We begin with a 94-residue minibinder and its target, a winged helix DNA-binding protein from Rhizobium.

Target sequence: MTAGHLEPPVGSEGRALLRRIRIFANEYPVAQEVSLRSVHDMAARGFIQRHGKGRSLLRLTAKGEMHLDGIMRCE

Starting design: SSEEKLLKKMVKTLKKLKKEIKNQYPRYLARVKRVKKSGYSKEKQKKRIKEMKKSHKEDKEVNKAAFKIHLDALKKAAEENGFDAEKYVKEVNQ

Co-folded model of the target and the binder:
């Protein structure tokens, strides 16, 4: 069974978050993120996950790294 | 000290974020150029560029807000460890 309709594309806010996590070398403090909605959306898409002490930090997953690499190649 | 090494790492990270924000406009212009070279009608080109301009502006504002929050975190980390916060803020801004 093919999924009926496509998920919405990753918005600019989500892409900006992924780039920030990479800039922070996967040590991005969740408590200081501007938009929890973006965190939830990127996590739901499998692009990021929590890690570190008390699961206080965000990192890119392998899927998230590949997605971000694909965006950067098209720029 | 290990505390000062942490502060210097935070400064370096914030400089990278500042540079990312600065680079957003040239990237936007490059995308506009590609749309103008596309096979789209002039009407569709104008609509696409208008949407891209709005997205660029929103993206930049989110990153600016993030920069402010993380700069405040640097200040607090400096103060908590007995360092002059304004020294490190100036270093971020050059």
């Amino acid at each position: 069974m093919t999924a009926g309709h496509l998920e919405p594309p990753v918005g600019s806010e989500g892409r900006a978050l992924l780039r920030r996590i990479r800039i922070f070398a996967n040590e991005y403090p969740v408590a200081q993120e501007v938009s929890l909605r973006s965190v939830h959306d990127m996590a739901a898409r499998g692009f990021i996950q929590r890690h570190g002490k008390g699961r206080s930090l965000l990192r890119l997953t392998a899927k998230g790294e590949m997605h971000l690499d694909g965006i950067m190649r098209c720029e | 000290s290990s505390e000062e090494k942490l502060l210097k790492k935070m400064v370096k990270t914030l400089k990278k974020l500042k540079k990312e924000i600065k680079n957003q406009y040239p990237r936007y212009l490059a995308r506009v150029k590609r749309v103008k070279k596309s096979g789209y009608s002039k009407e569709k080109q104008k609509k696409r560029i208008k949407e891209m301009k709005k997205s660029h502006k929103e993206d930049k504002e989110v990153n600016k807000a993030a920069f402010k929050i993380h700069l405040d975190a640097l200040k607090k980390a400096a103060e908590e460890n007995g360092f002059d916060a304004e020294k490190y803020v100036k270093e971020v801004n050059q």

The binder rests two helices against the target. On the first, Thr13 and Leu17 cover the target's Phe24, Ile23 and Arg20, while Glu20 and Arg27 form salt bridges with the target's Arg19 and Glu75, respectively. The second runs from the target's Ser12 to its Val34, with the binder's His70 nestled among the target's Phe24, Tyr28, Pro29 and Gln32.

Nothing here is measured in a lab: the structures are computed, and each effect is judged by how a structure prediction model rates the interface.

## T13A/K19E

The binder's Thr13 lies against the target's Phe24, while Lys19 has no lasting partner. With both mutated, computed binding goes up, and this variant becomes the working design. Ala13 still touches that ring, Glu19 stays free, and the binder's His70 loses its hydrogen bond to the target's Gln32. A small nonpolar group may suit the aromatic surface, though either mutation could be responsible.

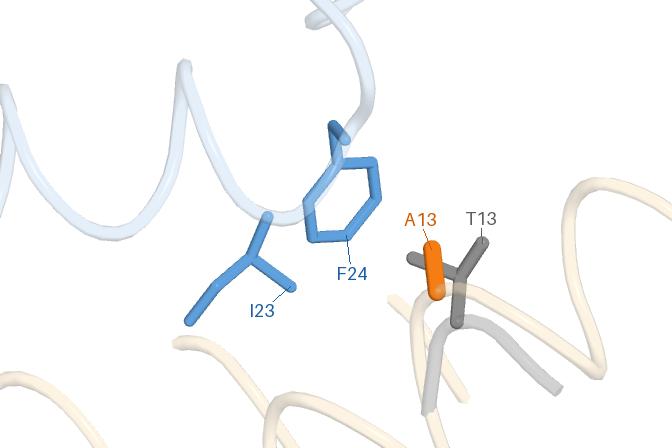
T13A near the target's Ile23 and Phe24, with the old side chain gray, the new one orange and target residues blue. In every panel, a dashed line is a polar contact in that particular model; the text counts only contacts that most of the models share.

## R34M/A66D

The binder's Arg34 hydrogen-bonds to the backbone of the target's Cys74 and touches its Glu75; Ala66 sits against the target's Arg20. This variant comes out far behind in the prediction, with no reliable placement on the target. Methionine cannot make arginine's hydrogen bond, and aspartate may be costly to bury even near a positive charge.

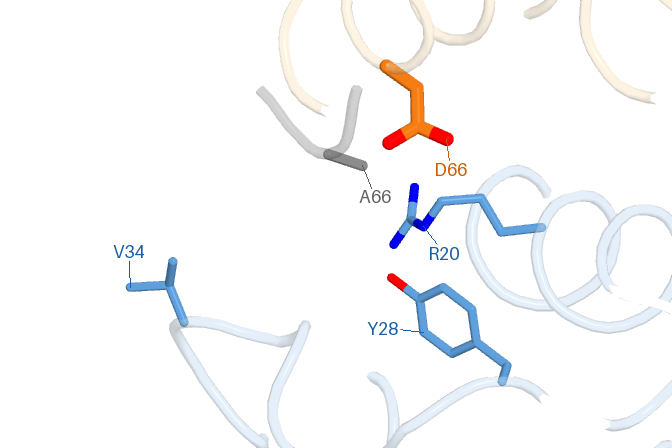
A66D with the target's Arg20, Tyr28 and Val34.

## R27Y/R34Q

Both binder arginines touch the target's Glu75. Arg27 forms a salt bridge there, despite the target's like-charged Arg19 nearby, and Arg34 bonds to the target's backbone. Computed binding goes down. Tyr27 hydrogen-bonds to Glu75, but Gln34 only grazes the target, suggesting that neutral polar groups are weaker partners for this acidic chain end.

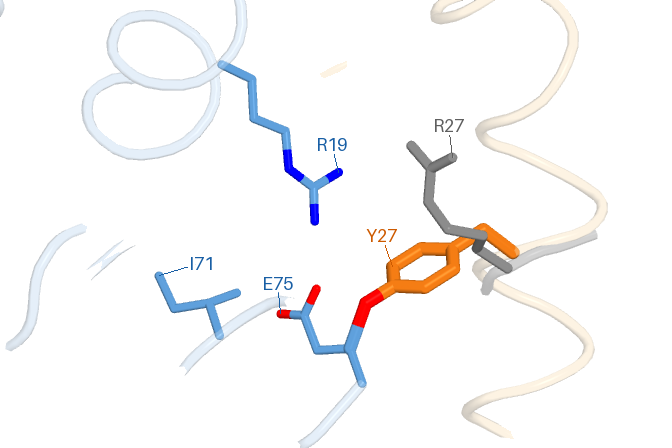
R27Y with the target's Arg19, Ile71 and Glu75.

## S55I/E58Q

On the binder's second helix, Ser55 brushes the target's Ser12 and Arg15, and Glu58 hydrogen-bonds to that serine. Computed binding drops sharply. Yet Ile55 now leans on the target's Ser12 and Gln58 keeps the hydrogen bond, so the contacts offer no clear explanation.

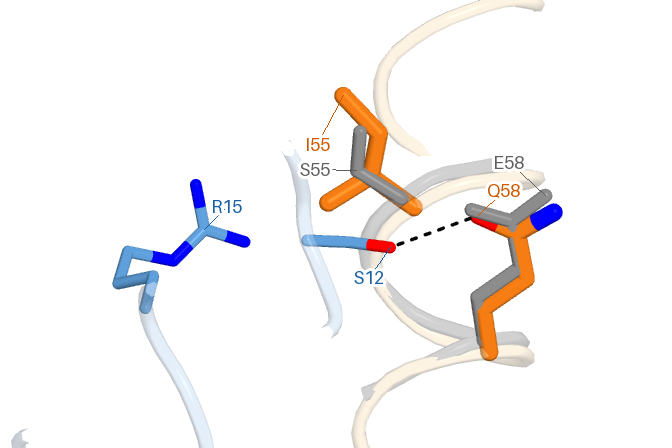
S55I and E58Q beside the target's Ser12 and Arg15.

## K16M/R34V

The binder's Lys16 rests on the target's Ile23, and Arg34 holds the target's Cys74 and Glu75. The pair comes out behind in the prediction. Met16 keeps its contact, but Val34 has none that persists. The binder's Leu17 also slips off the target's Ile23, and its Arg31 stops packing against Glu75. Valine is probably too short and nonpolar to secure this end.

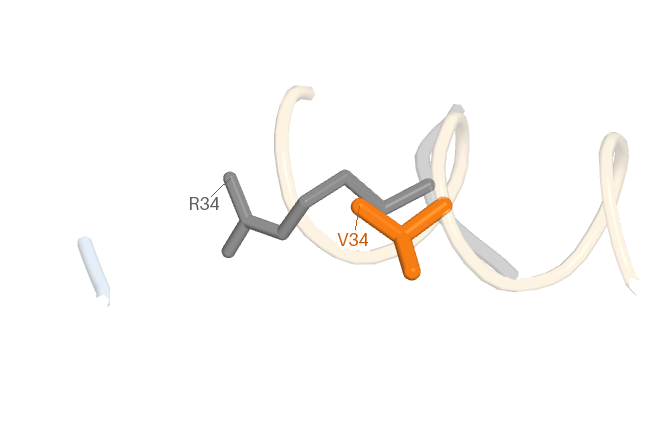
R34V, with the old binder overlaid on the new pose and no target residue near enough to show.

## A13L/V62T

Here the binder's Ala13 touches the target's Phe24, and Val62 touches the target's Glu13. The prediction puts this variant well behind. Leu13 stays on the ring, while Thr62 meets the target's Ala16 instead. The binder's His70 regains its bond to the target's Gln32, but Leu17 loses the target's Ile23 and Asp59 loses the target's Ser12. Extra bulk at 13 may nudge the helices out of place, although the threonine could contribute.

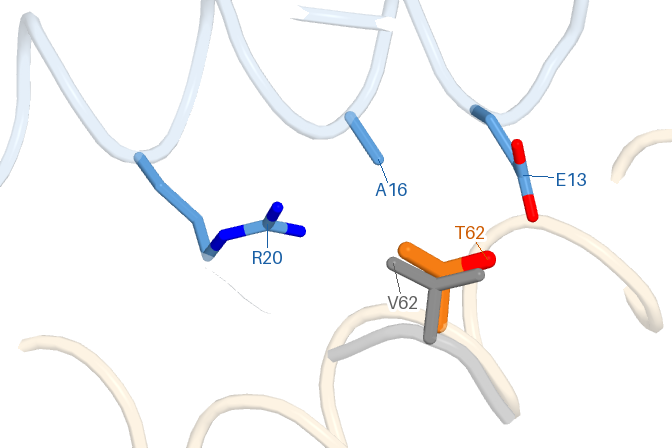
V62T among the target's Glu13, Ala16 and Arg20.

## R31K/A73V

The binder's Arg31 makes a salt bridge with the target's Glu75, and Ala73 touches the target's Gln32. Computed binding goes down steeply. Both contacts survive, but Lys31 sits near the target's positive Arg19, and the binder's Arg27 no longer packs against Glu75. Repulsion or crowding by valine may matter, though such modest shifts hardly explain so large a loss.

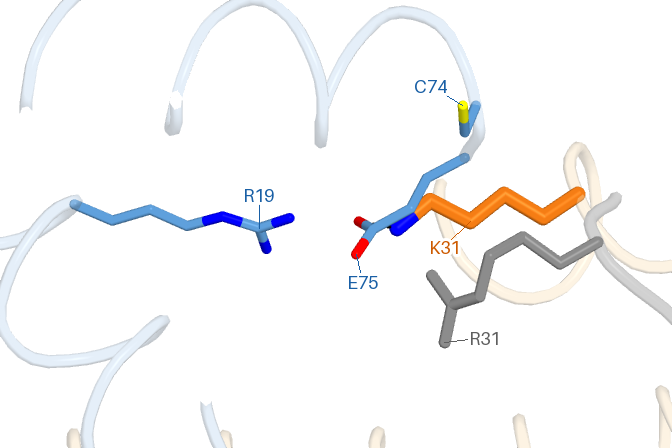
R31K with the target's Arg19, Cys74 and Glu75.

## L6K/M52A

Neither Leu6 nor Met52 of the binder makes lasting contact with the target. The variant comes out ahead in the prediction and takes over as the working design. The new residues also stay clear of the target, and the binder's Arg31 stops packing against the target's Glu75. The contacts do not explain the gain, which may arise within the binder's own fold.

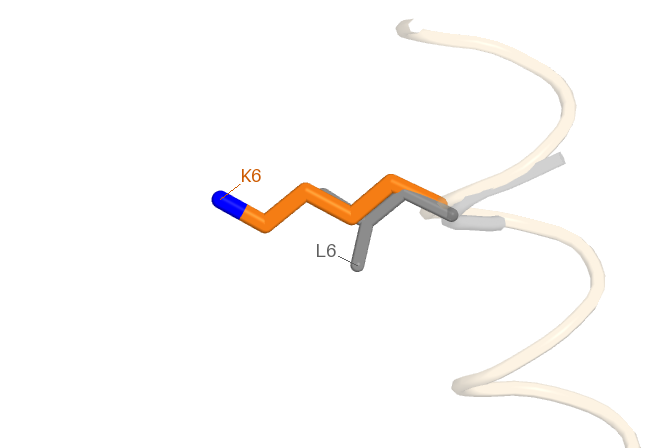
L6K, with no target residue near enough to show.

## R27I/V62D

The binder's Arg27 pairs with the target's Glu75, while Val62 now lightly touches the target's Glu13, Ala16, Arg20 and Val34. Computed binding falls a long way, and the model finds no convincing arrangement. Isoleucine cannot form the salt bridge, and aspartate brings charge into a partly nonpolar patch beside a target glutamate. Either could be costly.

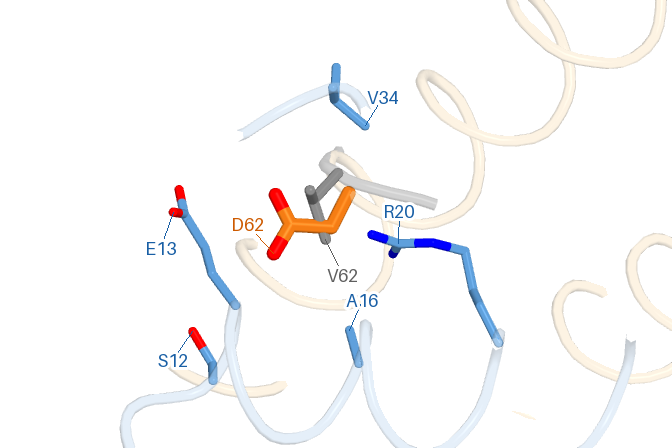
V62D overlaid on the earlier pose, with the target's Ser12, Glu13, Ala16, Arg20 and Val34.

## D59F/V62D

In the working design, the binder's Asp59 forms a salt bridge with the target's Arg19, and Val62 makes the same light contacts. This variant also lands far behind in the prediction, without a dependable pose. Phenylalanine removes a charge partner for the target's arginine. The shared V62D is a suspect too, though it is not tested alone.

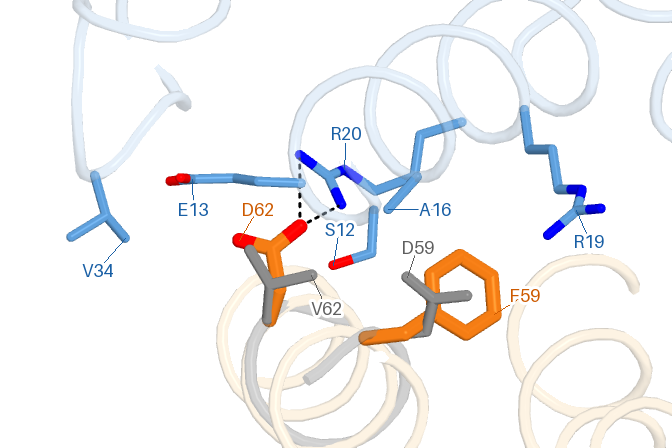
D59F and V62D with the target's Ser12, Glu13, Ala16, Arg19, Arg20 and Val34.

## E58M/A66E

The binder's Glu58 hydrogen-bonds to the target's Ser12, and Ala66 lies on the target's Arg20. Computed binding goes far down, leaving the placement uncertain. As with aspartate earlier, an acid at 66 may fit poorly near the target's hydrophobic Val34, but the loss of a polar group at 58 clouds that reading.

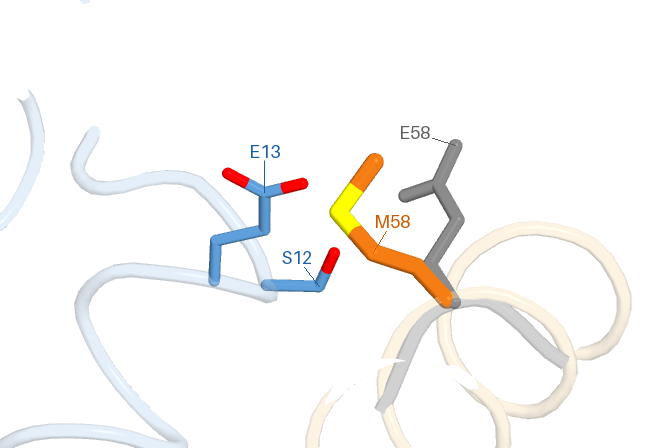
E58M overlaid on the earlier pose, with the target's Ser12 and Glu13.

## E20R/I69L

The binder's Glu20 lies along the target's Ile23, while Ile69 covers the target's Gln32 and Val34. The prediction leaves this variant far behind and cannot settle on a complex. Reversing the charge near the target's Arg19 plausibly causes repulsion, and leucine's different branching may also spoil the fit.

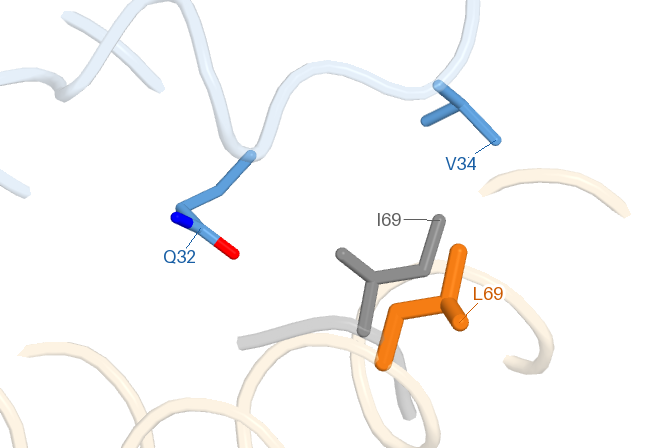
I69L overlaid on the earlier pose, with the target's Gln32 and Val34.

## L17M/R27L

Leu17 of the binder sits on the target's Arg20 and Ile23, and Arg27 supplies a salt bridge to the target's Glu75. Computed binding plunges, and no trustworthy pose emerges. Again a hydrocarbon replaces the charge at 27, though flexible methionine might also fill leucine's space poorly.

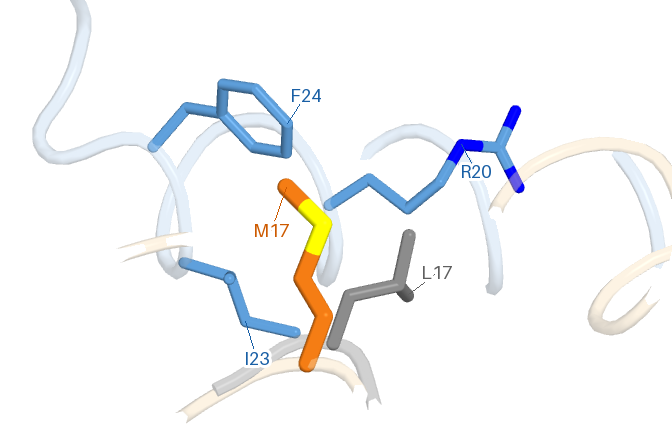
L17M overlaid on the earlier pose, with the target's Arg20, Ile23 and Phe24.

## K16R/L17R

The binder's Lys16 and Leu17 both touch the target's Ile23, with Leu17 also reaching the target's Arg20. The double arginine variant comes out a long way behind in the prediction, its position unresolved. L17R seems the likelier cause, since it puts a positive charge on a hydrophobic patch bordered by target arginines.

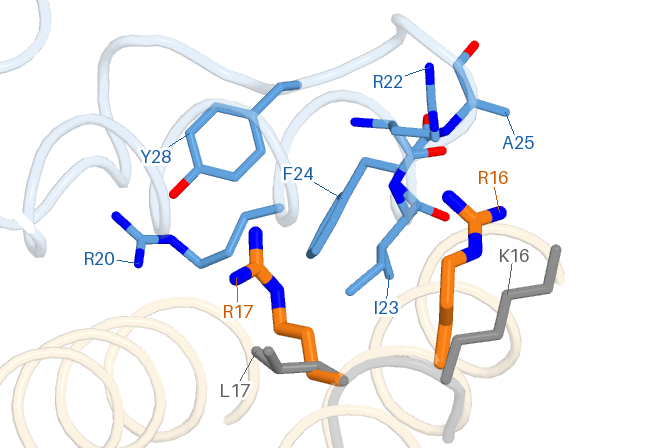
K16R and L17R overlaid on the earlier pose, with the target's Arg20, Arg22, Ile23, Phe24, Ala25 and Tyr28.

## E20Y/E58L

Of these binder glutamates, Glu20 touches the target's Ile23 and Glu58 hydrogen-bonds to the target's Ser12. Computed binding goes down. Tyr20 spreads over the target's Arg19 and Ile23, while Leu58 just skims its Ser12 and Glu13. The added packing apparently does not repay losing a hydrogen bond and two acids facing an arginine-rich helix.

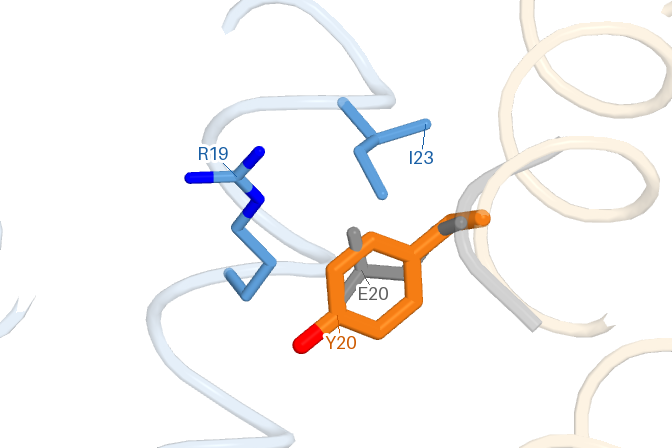
E20Y with the target's Arg19 and Ile23.

## L17F/A66T

The binder's Leu17 and Ala66 both meet the target's Arg20, and Leu17 also covers its Ile23. In the prediction, the variant trails by a wide margin. Phe17 trades the target's Ile23 for Phe24, while Thr66 stays on Arg20. The binder's Asp59 gains a hydrogen bond to the target's Ser12, but its Arg34, Ser55 and Glu58 each lose one. Such scattered changes suggest that the new shapes shift the whole binder.

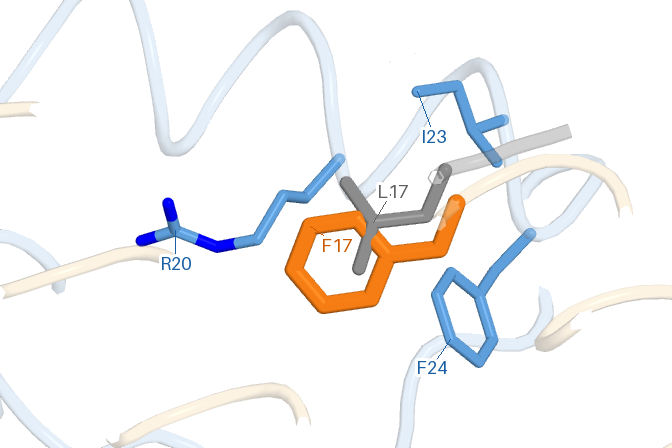
L17F with the target's Arg20, Ile23 and Phe24.

## M10L/A66Y

The binder's Met10 has no regular target contact, and Ala66 touches only the target's Arg20. Computed binding goes up, making this the working design. Leu10 reaches the target's Phe24. Tyr66 lies against the target's Arg20, Glu33 and Val34, hydrogen-bonding to Glu33 and the Val34 backbone. Meanwhile, the binder's Leu17 and Asn63 let go of the target's Arg20, and Glu58 loses its bond to the target's Ser12. Tyrosine probably suits this site because its ring packs while its hydroxyl reaches the loop, though Leu10 may share the credit.

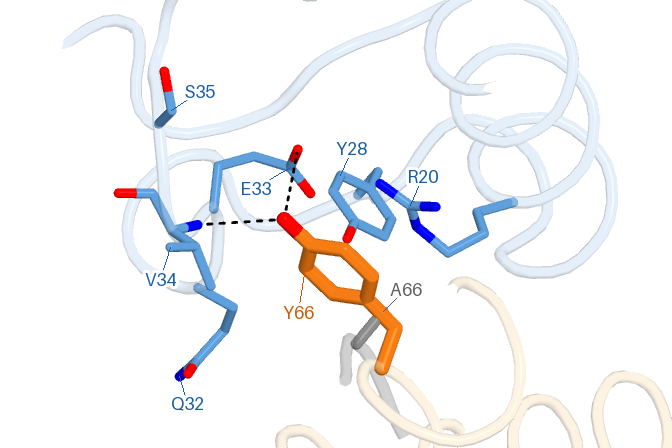
A66Y with the target's Arg20, Tyr28, Gln32, Glu33, Val34 and Ser35.

## K16S/I69K

The binder's Lys16 lies on the target's Ile23, and Ile69 on the target's Gln32. This variant comes out far behind in the prediction. Ser16 scarcely reaches its partner, while Lys69 touches the target's Gln32 and Val34. Serine likely leaves the hydrophobic patch less covered, and lysine's charge may be unwelcome beside valine.

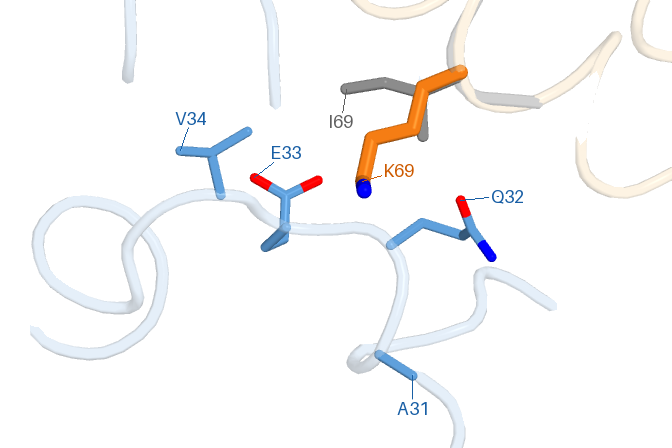
I69K with the target's Ala31, Gln32, Glu33 and Val34.

## What the predictions favor

The best design carries L6K/M10L/T13A/K19E/M52A/A66Y. It comes out far ahead of the start in the prediction, with a confidently modelled interface.

Final design: SSEEKKLKKLVKALKKLKEEIKNQYPRYLARVKRVKKSGYSKEKQKKRIKEAKKSHKEDKEVNKAYFKIHLDALKKAAEENGFDAEKYVKEVNQ

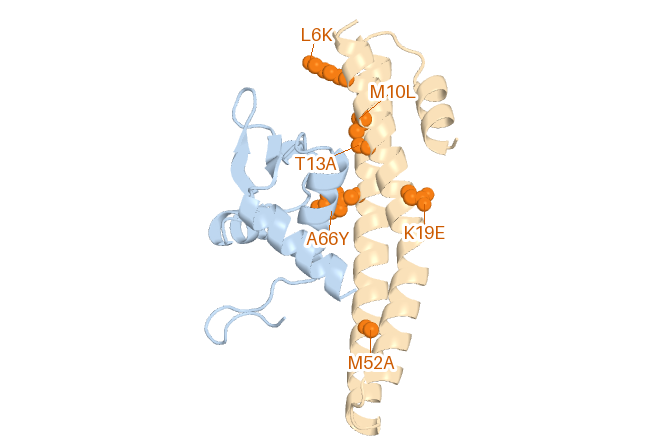
The final complex, with the target pale blue, the binder pale orange and side chains that differ from the start as orange spheres.

Because mutations come in pairs, each single preference is an inference. The predictions favor covering the target's Phe24 with the binder's Leu10 and small Ala13, and its Ile23 with Leu17 and the long side chains of Lys16 and Glu20. Along the target's loop, they favor tyrosine at binder position 66 for both packing and hydrogen bonding, with Ile69 on the target's Gln32. The binder's His70, never varied, stays against the target's Phe24 and hydrogen-bonds to its Tyr28.

At the edges, the predictions favor polar partners. The binder's Arg34 bonds to the backbone of the target's Cys74 and Glu75, while Ser55 and Asp59 engage the target's Arg15. Arg27 also looks worth keeping, since every variant that replaces it falls behind. The predictions disfavor acids at binder positions 62 and 66, positive charge at 17, 20 and 69, extra bulk at 13 and 17, and nonpolar replacements for the charged residues around the rim.